# Editing a nanobody against TsaE

The target is the tRNA threonylcarbamoyladenosine biosynthesis protein TsaE, from Planctomycetia.

Target sequence: MKYSTLIFESHSISDTLRFGRAFADALPEQAAVALHGTLGAGKTLLVQGMASALGIDPHTVTSPTFVICNEYIGRKTLIHADVYRLNDSDDFLAIGGAEWFQSNAITLIEWAEKIDDCLPLNLYTVTISQRSESARQILLESPCQGVTDAVSAAIMAS

Starting nanobody, numbered sequentially along the chain: QVQLVESGGGLVQTGGSLRLSCAASGRTFSSVAMGWFRQAPGKEREFVSSIITDTGRTFYANSVKGRFTISRDNAKNTVYLQMNSLKAEDTAVYYCAAARLFIVDDFNEALYDYWGQGTQVTVSS

The two are predicted to dock like this:
């Protein structure tokens, strides 16, 4: 399996939303995504962009930190989970989290390193870092070159 | 508006050296990668070298590897191309380019958002 790396500089809210839309459209209907970034880096904003591309009202998208998991149903199903409050993989398995990866859904996991031994081998990784107050860097590591190419094409076209 | 301004081109003899510079103008210019492309008369523009802004990781076309060195001055938003052991086949207009999106090991010029006007490099025997 060959991983590809895409690096994107976001200068605005609209840039991050655009990345989210491109990513959601490029992903297969069943995919596991580790989503990294500090609080306030733009993780929920990226997910709002993904939701809008899938026909999900982005205003319904909220952070899953306290509720652990939110499920959104659109053209593709989006599961957005934050496992920060879980102790380990045993807790993740106890809440049925492993079944999310086998469902027909895009599963986004924040703090995925806490459940590393439960993650599938075909894992996408997205990291959002703050560059300045308005600028972010978004790093995509993809097990599929086709997804990387599709994201690039969609961003360059808009 | 961001402008890239190349300098350092000129006429040099085979085996000689030149150093190209590319300065980005603009108060808030930011990019994930900067690089160099070149276009010889009658040929398509081709990738020469690039550098990732944050990591400093460099990439080179096979035809220049070992002879050219790309570097970046982080404080000045300036990239340099040190060209050594120049050959007649290096004669071209050299373009500086910058990208807000970069795919590792993908050197397609379509990924680059910003371009300079070019600087002529002529290598004579």
């Amino acid at each position: 399996m060959k991983y590809s790396t895409l690096i994107f500089e976001s200068h605005s809210i609209s840039d991050t939303l655009r990345f989210g839309r491109a990513f959601a459209d490029a992903l297969p209907e069943q995919a596991a995504v580790a989503l990294h970034g500090t609080l306030g880096a733009g993780k929920t904003l990226l997910v709002q962009g993904m939701a809008s591309a899938l026909g999900i009202d982005p205003h319904t998208v909220t952070s899953p930190t306290f509720v652990i998991c939110n499920e959104y149903i659109g053209r593709k199903t989006l599961i957005h989970a934050d496992v920060y409050r879980l102790n380990d993989s045993d807790d993740f398995l106890a809440i049925g989290g492993a079944e999310w990866f086998q469902s027909n859904a895009i599963t986004l996991i924040e703090w995925a390193e806490k459940i590393d031994d439960c993650l599938p081998l075909n894992l996408y990784t997205v990291t959002i870092s703050q560059r300045s107050e308005s600028a972010r860097q978004i790093l995509l590591e993809s097990p599929c070159q086709g997804v990387t190419d599709a994201v690039s094409a969609a961003i360059m076209a808009s | 508006q961001v402008q890239l301004v190349e300098s350092g081109g000129g006429l040099v003899q085979t085996g000689g050296s030149l150093r190209l510079s590319c300065a980005a103008s603009g108060r808030t210019f930011s990019s994930v990668a900067m690089g160099w492309f070149r276009q010889a008369p009658g040929k398509e523009r081709e990738f020469v070298s690039s550098i990732i802004t944050d990591t400093g990781r460099t990439f080179y076309a096979n035809s220049v590897k070992g002879r050219f060195t790309i570097s970046r001055d982080n404080a000045k938003n300036t990239v340099y191309l040190q060209m050594n052991s120049l050959k007649a086949e290096d004669t071209a207009v050299y373009y500086c380019a910058a990208a807000r999106l970069f795919i590792v090991d993908d050197f397609n010029e379509a990924l680059y958002d910003y371009w300079g006007q070019g600087t002529q490099v002529t290598v004579s025997s």

None of these binders has been made or tested, so every structure and binding effect here is a prediction.

## CDR3 and the target's first strand

The first mutant is S30->V/I52->F/L101->I/F102->D, and its predicted binding deteriorates sharply relative to the starting design, our incumbent. In that design, the binder's S30 hydrogen-bonds to target E9, I52 and F102 meet target I7, and L101 nestles among target L6, F8, S152 and I155. The mutant cannot be placed reliably on the target, and no single edit can be blamed.

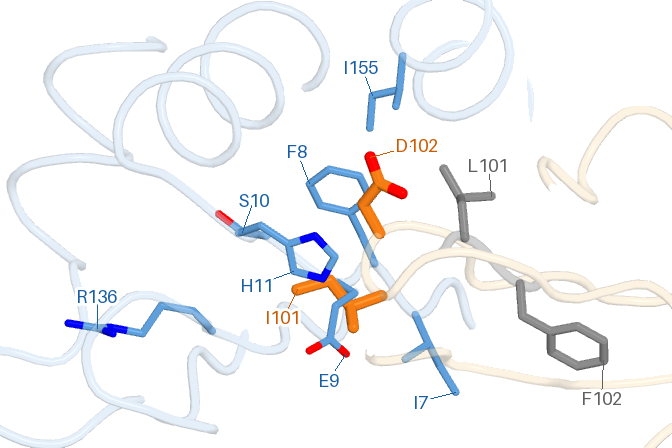
L101->I/F102->D laid onto the earlier pose near target I7, F8 and I155, with old side chains in gray, new ones in orange and target residues in blue. These views use one predicted model apiece and draw its polar contacts as dashes; the discussion ignores those that don't recur across predictions.

The V104->D mutant is expected to lose affinity. The binder's V104 pairs its backbone with target T5 and rests against that residue. Aspartate could in principle do the same, but it yields no dependable model in this setting, so the contacts leave the loss unexplained.

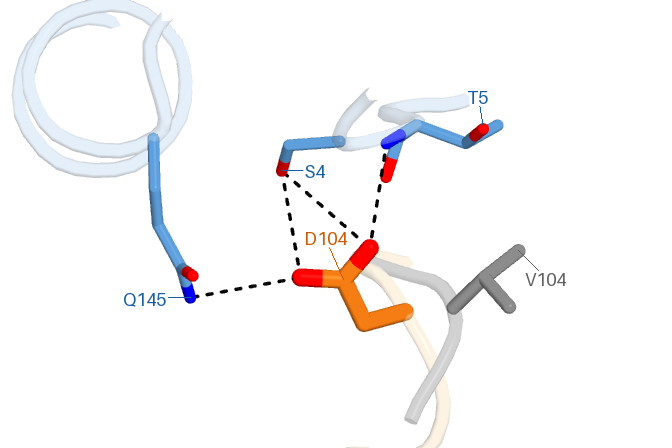
V104->D beside target S4, T5 and Q145.

With F102->N/L111->Y in place, the modelled binder holds the target far less well. Its F102 makes a backbone hydrogen bond with target I7, while L111 only grazes target S152 and M156. The mutant's position is uncertain. Asparagine is less suited to a strand than phenylalanine and might loosen the pairing, though the tyrosine could also be responsible.

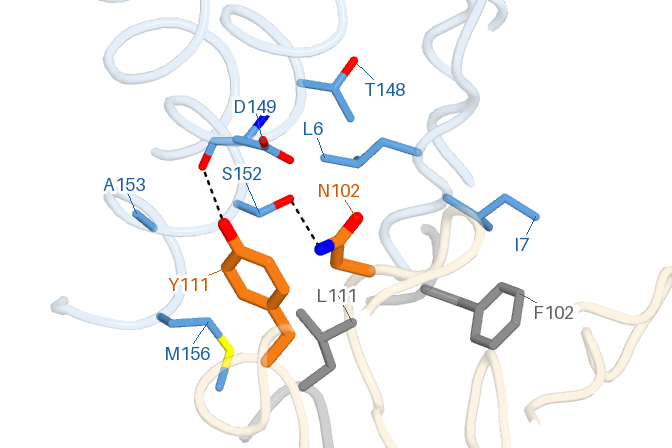
F102->N/L111->Y with target I7, S152 and M156.

## The polar rim and the central contacts

S30->R/D54->E is predicted to reduce affinity. The binder's S30 bonds to target E9, and its D54 forms a salt bridge with target R131 and a hydrogen bond with Q137. Both replacements look complementary in charge, yet no reliable complex emerges. The longer side chains may overshoot their partners.

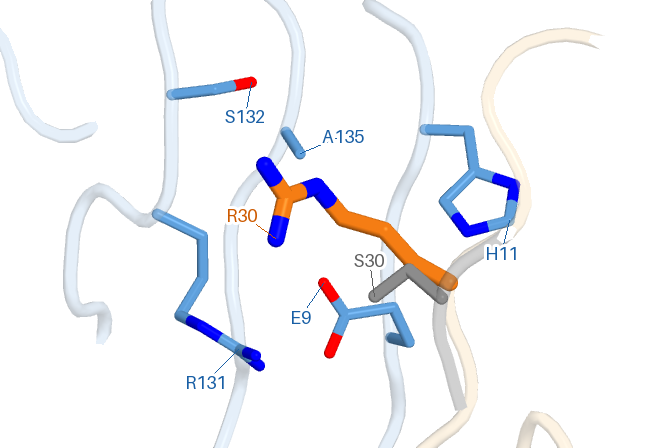
S30->R near target E9, H11 and R131.

Were the binder to take on S30->L/R100->Y/F102->M/V104->I, the computed result would be a large loss of binding. Its R100 pairs with the backbone of target E9, lies against H11 and forms a salt bridge with D15. Tyrosine cannot supply that charge, and leucine cannot copy the S30 hydroxyl. These are only possible causes, since the mutant has no trustworthy placement.

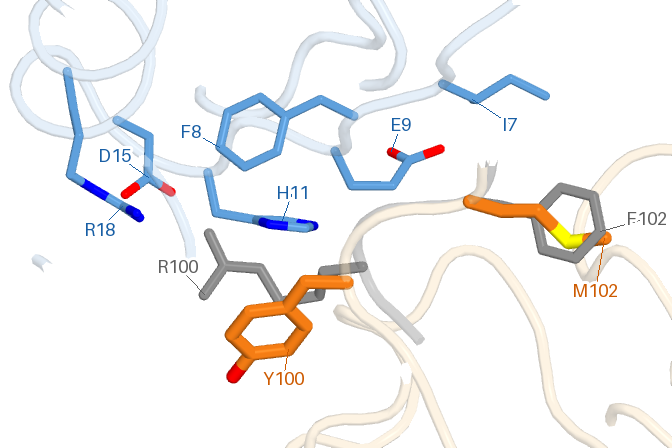
R100->Y/F102->M with target I7, E9, H11 and D15.

Assuming the binder acquires I52->M/I103->Y, the complex is expected to be much less stable. Its I52 leans on target I7, and I103 sits between L6 on the target's strand and T148 on a helix. A tyrosine ring may be too large for that space, but the new contacts are unresolved and methionine's part is unknown.

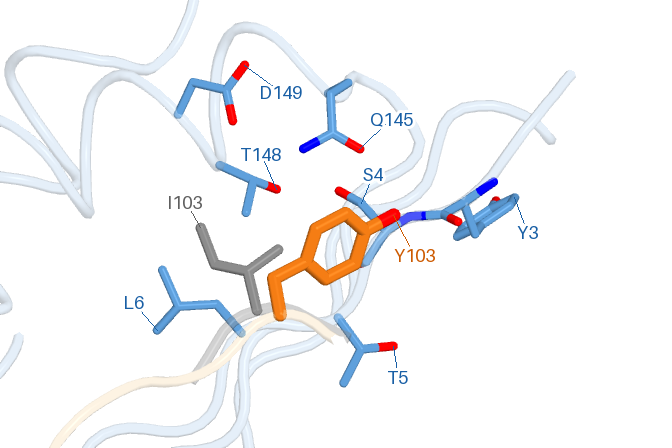
I103->Y laid onto the earlier pose, near target L6, T148 and D149.

For V32->A/D54->S/I103->V/V104->D, predicted binding improves greatly, and this mutant becomes the incumbent. The binder's A32 keeps target I7 but lets go of F8 and E9. S54 keeps the bond to target Q137 without the R131 salt bridge, V103 keeps L6 but leaves T148, and D104 preserves the pairing with T5.

Elsewhere, binder F102 now presses against target I7, L111 settles on M156, and D106 is no longer close to the like-charged D149. Smaller side chains may let the binder seat better, though no edit can be credited individually. V104->D hurts on its own, so its effect evidently depends on the accompanying edits, or is outweighed by them.

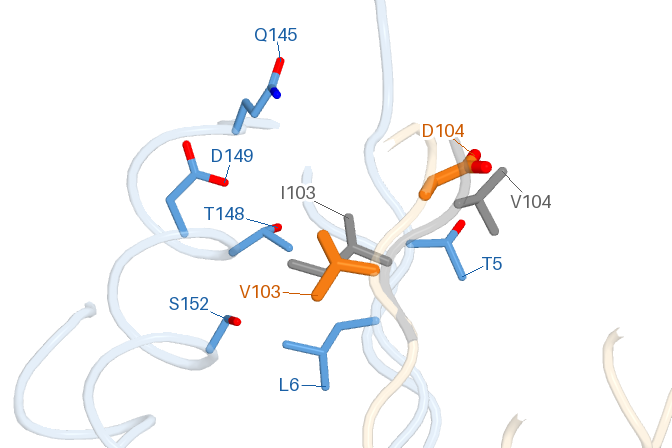
I103->V/V104->D with target T5, L6 and T148.

## CDR1, CDR2 and the edges of the site

The A32->I mutant is expected to lose a great deal of affinity. Isoleucine reaches target F8, E9 and Q137 as well as I7, but binder I52 loses its contact with I7, and binder S30 loses a backbone hydrogen bond to target H11. The extra bulk probably acts as a wedge, making its own contacts at its neighbours' expense.

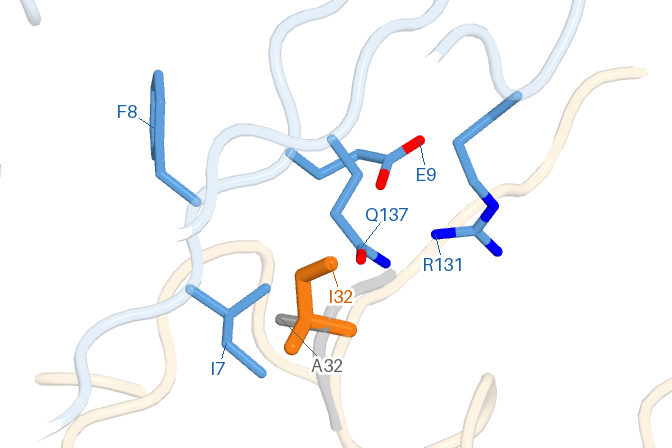
A32->I among target I7, F8, E9 and Q137.

With S54->N/A110->Y, the model points to weaker binding. The binder's N54 keeps the hydrogen bond to target Q137 and lies closer against it, while Y110 merely brushes target M156, as alanine does. Binder I52 again comes away from target I7, which may contribute to the loss.

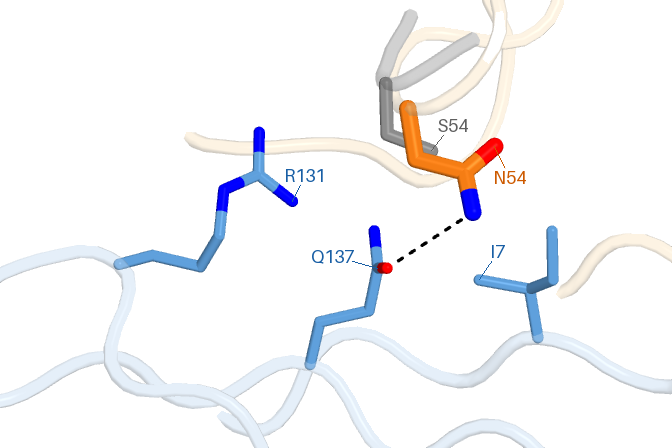
S54->N beside target I7, R131 and Q137.

S31->T/N108->S is predicted to enhance affinity, and both edits carry forward into the new incumbent. Binder position 31 only skims target E9 and R131 before and after, and position 108 has no lasting contact in either form. The contacts do not explain this gain.

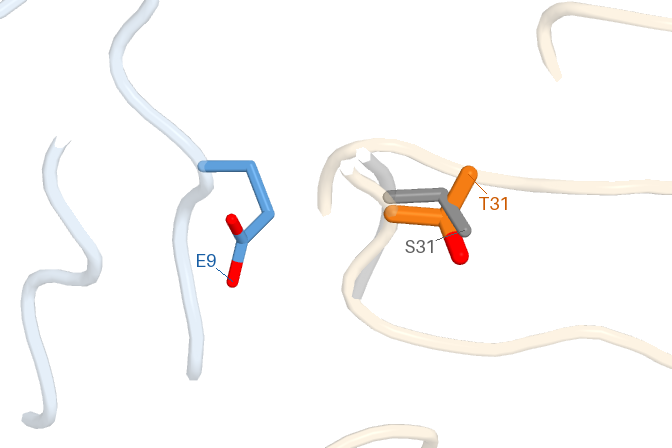
S31->T near target E9.

Were the binder to take on T28->S/R100->Q, modelled binding would hardly change, so the incumbent stays. Position 28 remains clear of the target. Q100 retains the backbone bonds to target E9 and the contact with H11, lies against F8 and E9, and replaces the D15 salt bridge with a hydrogen bond. It also removes a positive charge near target R18, which may offset the lost bridge.

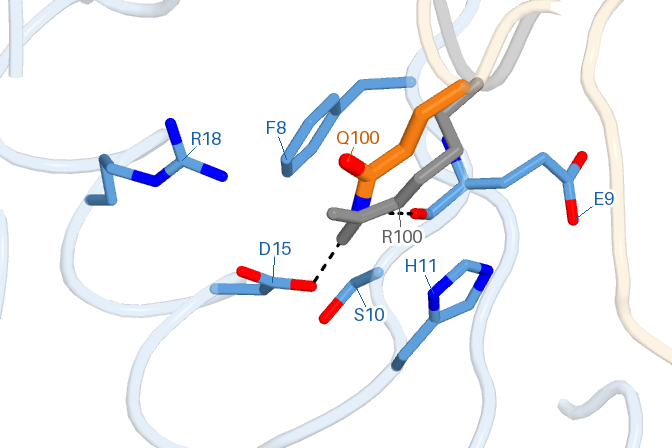
R100->Q with target F8, E9, H11, D15 and R18.

Assuming the binder acquires S54->D, the complex is expected to be about as stable as before, and the edit is not kept. Aspartate retains the bond to target Q137 and restores the R131 salt bridge, but it also sits near the target's negative E9. Attraction and repulsion may roughly cancel. Binder R100 gains contact with E9, while L101 loses contact with target M156.

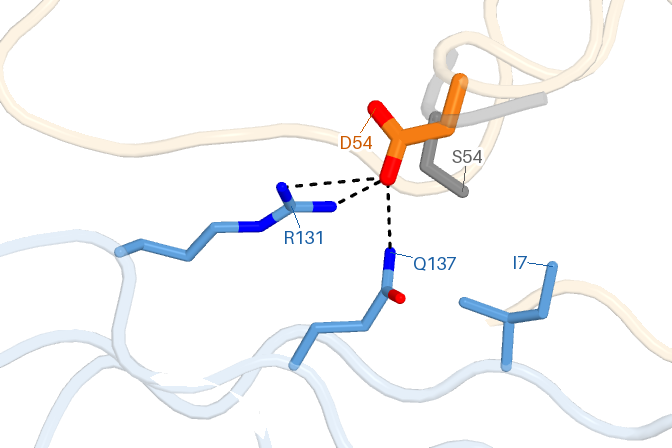
S54->D near target I7, R131 and Q137.

## The patch between strand and helix

For S54->F/R100->I/L101->Y/D104->S, predicted binding falls steeply. In the incumbent, L101 fills a largely hydrophobic patch formed by target L6, F8, S152, I155 and M156, and D104 hydrogen-bonds to target T5 and Q145. No convincing arrangement is found for the mutant. Tyrosine may crowd the patch, while F54 and I100 lack the polar groups that serve target Q137 and D15.

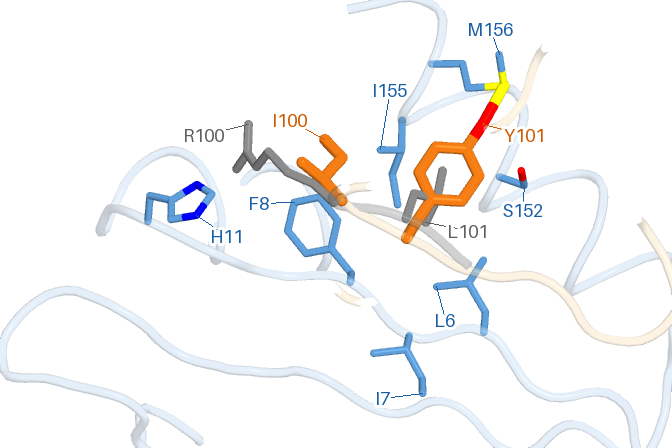
R100->I/L101->Y with target L6, F8, H11, I155 and M156.

The S30->V/S54->D/L101->G/L111->N mutant is also expected to lose much of its affinity, and where it would sit is unclear. Glycine removes the leucine side chain from the patch, asparagine replaces a greasy contact with target M156, and valine drops the hydroxyl that bonds to target E9. Because S54->D is neutral alone, suspicion falls on these other edits.

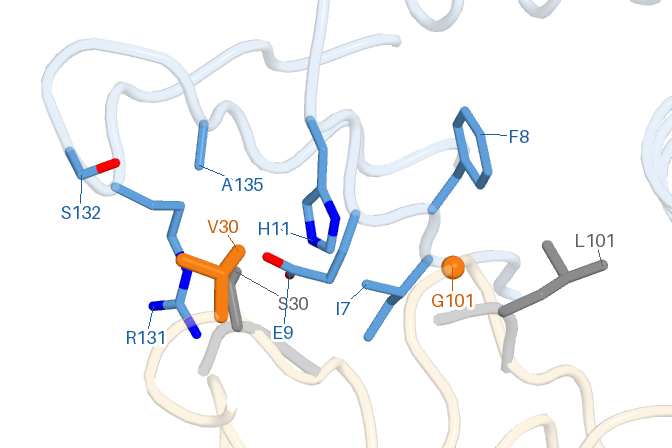
S30->V/L101->G laid onto the earlier pose, near target F8, E9 and H11.

## Polar side chains at either end of the strand

With S30->N/S54->T, modelled binding is about the same, and the incumbent stands. The binder's N30 gives up the bond to target E9 but keeps its backbone bond to H11, and it now touches and hydrogen-bonds to target R131. T54 bonds to target Q137 just as serine does. The rim seems to accept one polar partner in exchange for another.

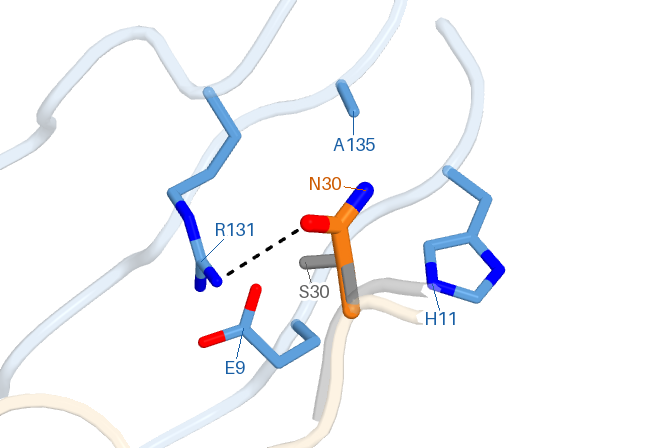
S30->N with target E9, H11 and R131.

D104->E is predicted to preserve affinity and is not carried forward. Glutamate keeps the backbone pairing and close contact with target T5, but loses aspartate's additional hydrogen bonds to T5 and Q145. Those extra bonds therefore appear dispensable.

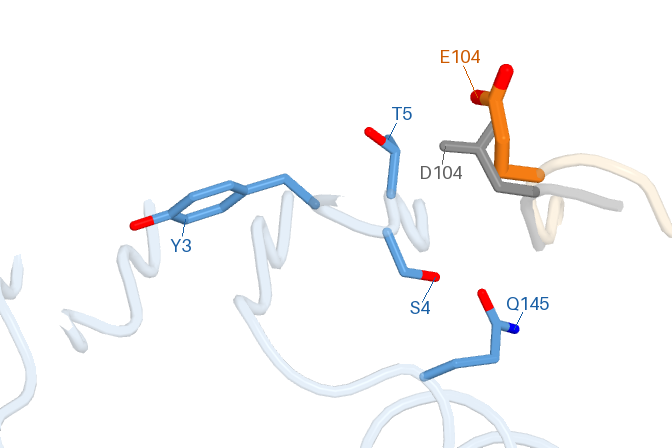
D104->E beside target S4, T5 and Q145.

Were the binder to take on S54->D/V103->I/D104->S/S108->N, a large loss of binding would be expected. D54 bridges to target R131 but misses Q137, and I103 adds target S152 to its L6 contact. S104 still pairs with target T5 but loses the Q145 bond, and N108 stays out of contact.

These modest shifts do not clearly account for the drop. The edits at 54, 103 and 108 all restore starting residues, and 104 loses its negative charge, but their separate effects here are unknown.

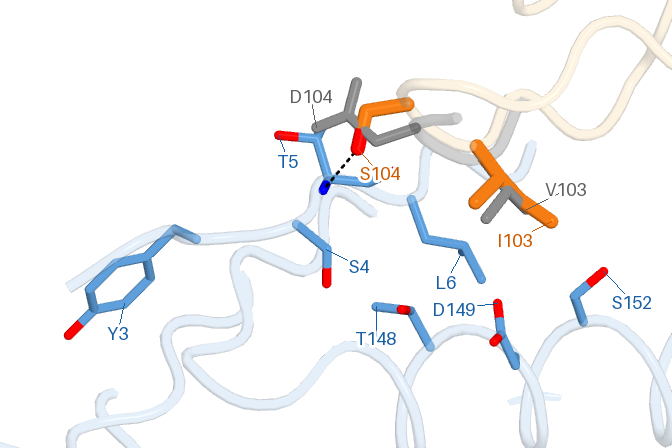
V103->I/D104->S with target T5, L6, T148 and S152.

Assuming the binder acquires D105->S, the complex is predicted to be more stable, and this mutant takes over as incumbent. Serine gives up aspartate's salt bridge with target K2, instead resting against target Q145 and hydrogen-bonding to D149. Binder D104 loses a hydrogen bond to target T5 but keeps the backbone pairing. A neutral hydroxyl probably suits the acidic D149 better than another carboxylate does.

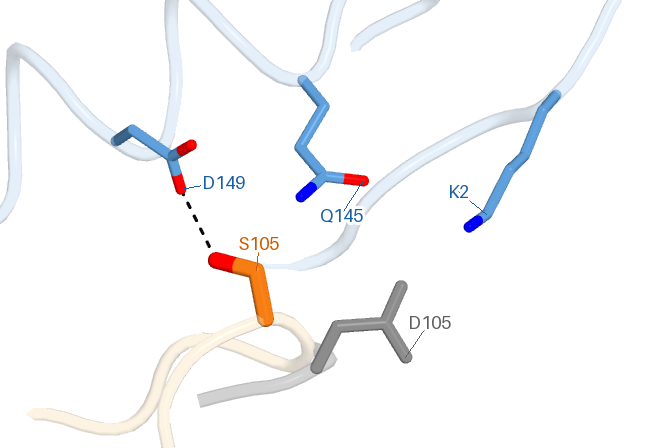
D105->S with target K2, Q145 and D149.

## What TsaE wants from a binder

The best design overall carries S31->T/V32->A/D54->S/I103->V/V104->D/D105->S/N108->S. It has a confidently modelled interface and is predicted to bind far better than the start.

Final sequence: QVQLVESGGGLVQTGGSLRLSCAASGRTFSTAAMGWFRQAPGKEREFVSSIITSTGRTFYANSVKGRFTISRDNAKNTVYLQMNSLKAEDTAVYYCAAARLFVDSDFSEALYDYWGQGTQVTVSS

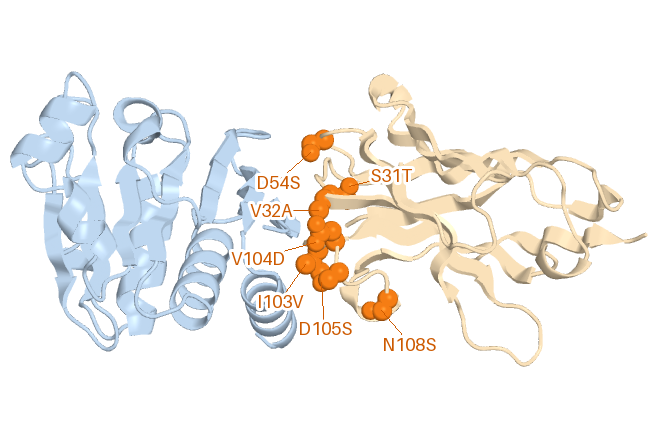
The whole final complex, with the target in pale blue, the binder in pale orange and side chains that differ from the start as orange spheres.

The predictions favor a CDR3 that runs along the target's first strand, with binder positions 100, 102 and 104 pairing their backbones with target E9, I7 and T5. Between them, L101 fills the hydrophobic patch and a compact V103 covers target L6. Binder F102 and I52 lie against target I7, and L111 meets M156. Every mutant that changes one of those three or L101 fares worse, although each also carries other edits.

The polar positions allow some choice. Arginine or glutamine serves at binder position 100, facing target D15. Serine or asparagine suits position 30, and serine, threonine or aspartate at 54 reaches target Q137. Either acidic residue works at 104 in the improved design, though aspartate alone harms the starting one. Position 105 does better with a small hydrogen-bonding partner for target D149. T31 and S108 are favored as a pair, for no visible reason.

The clearest thing to avoid is bulk at binder position 32, where alanine is strongly preferred to isoleucine. Large rings at 54, 100, 101 and 103 appear only in losing combinations and deserve caution. Salt bridges are not worth chasing for their own sake: those to target R131 and D15 can go with little predicted cost, and the one to K2 is traded away for a predicted gain.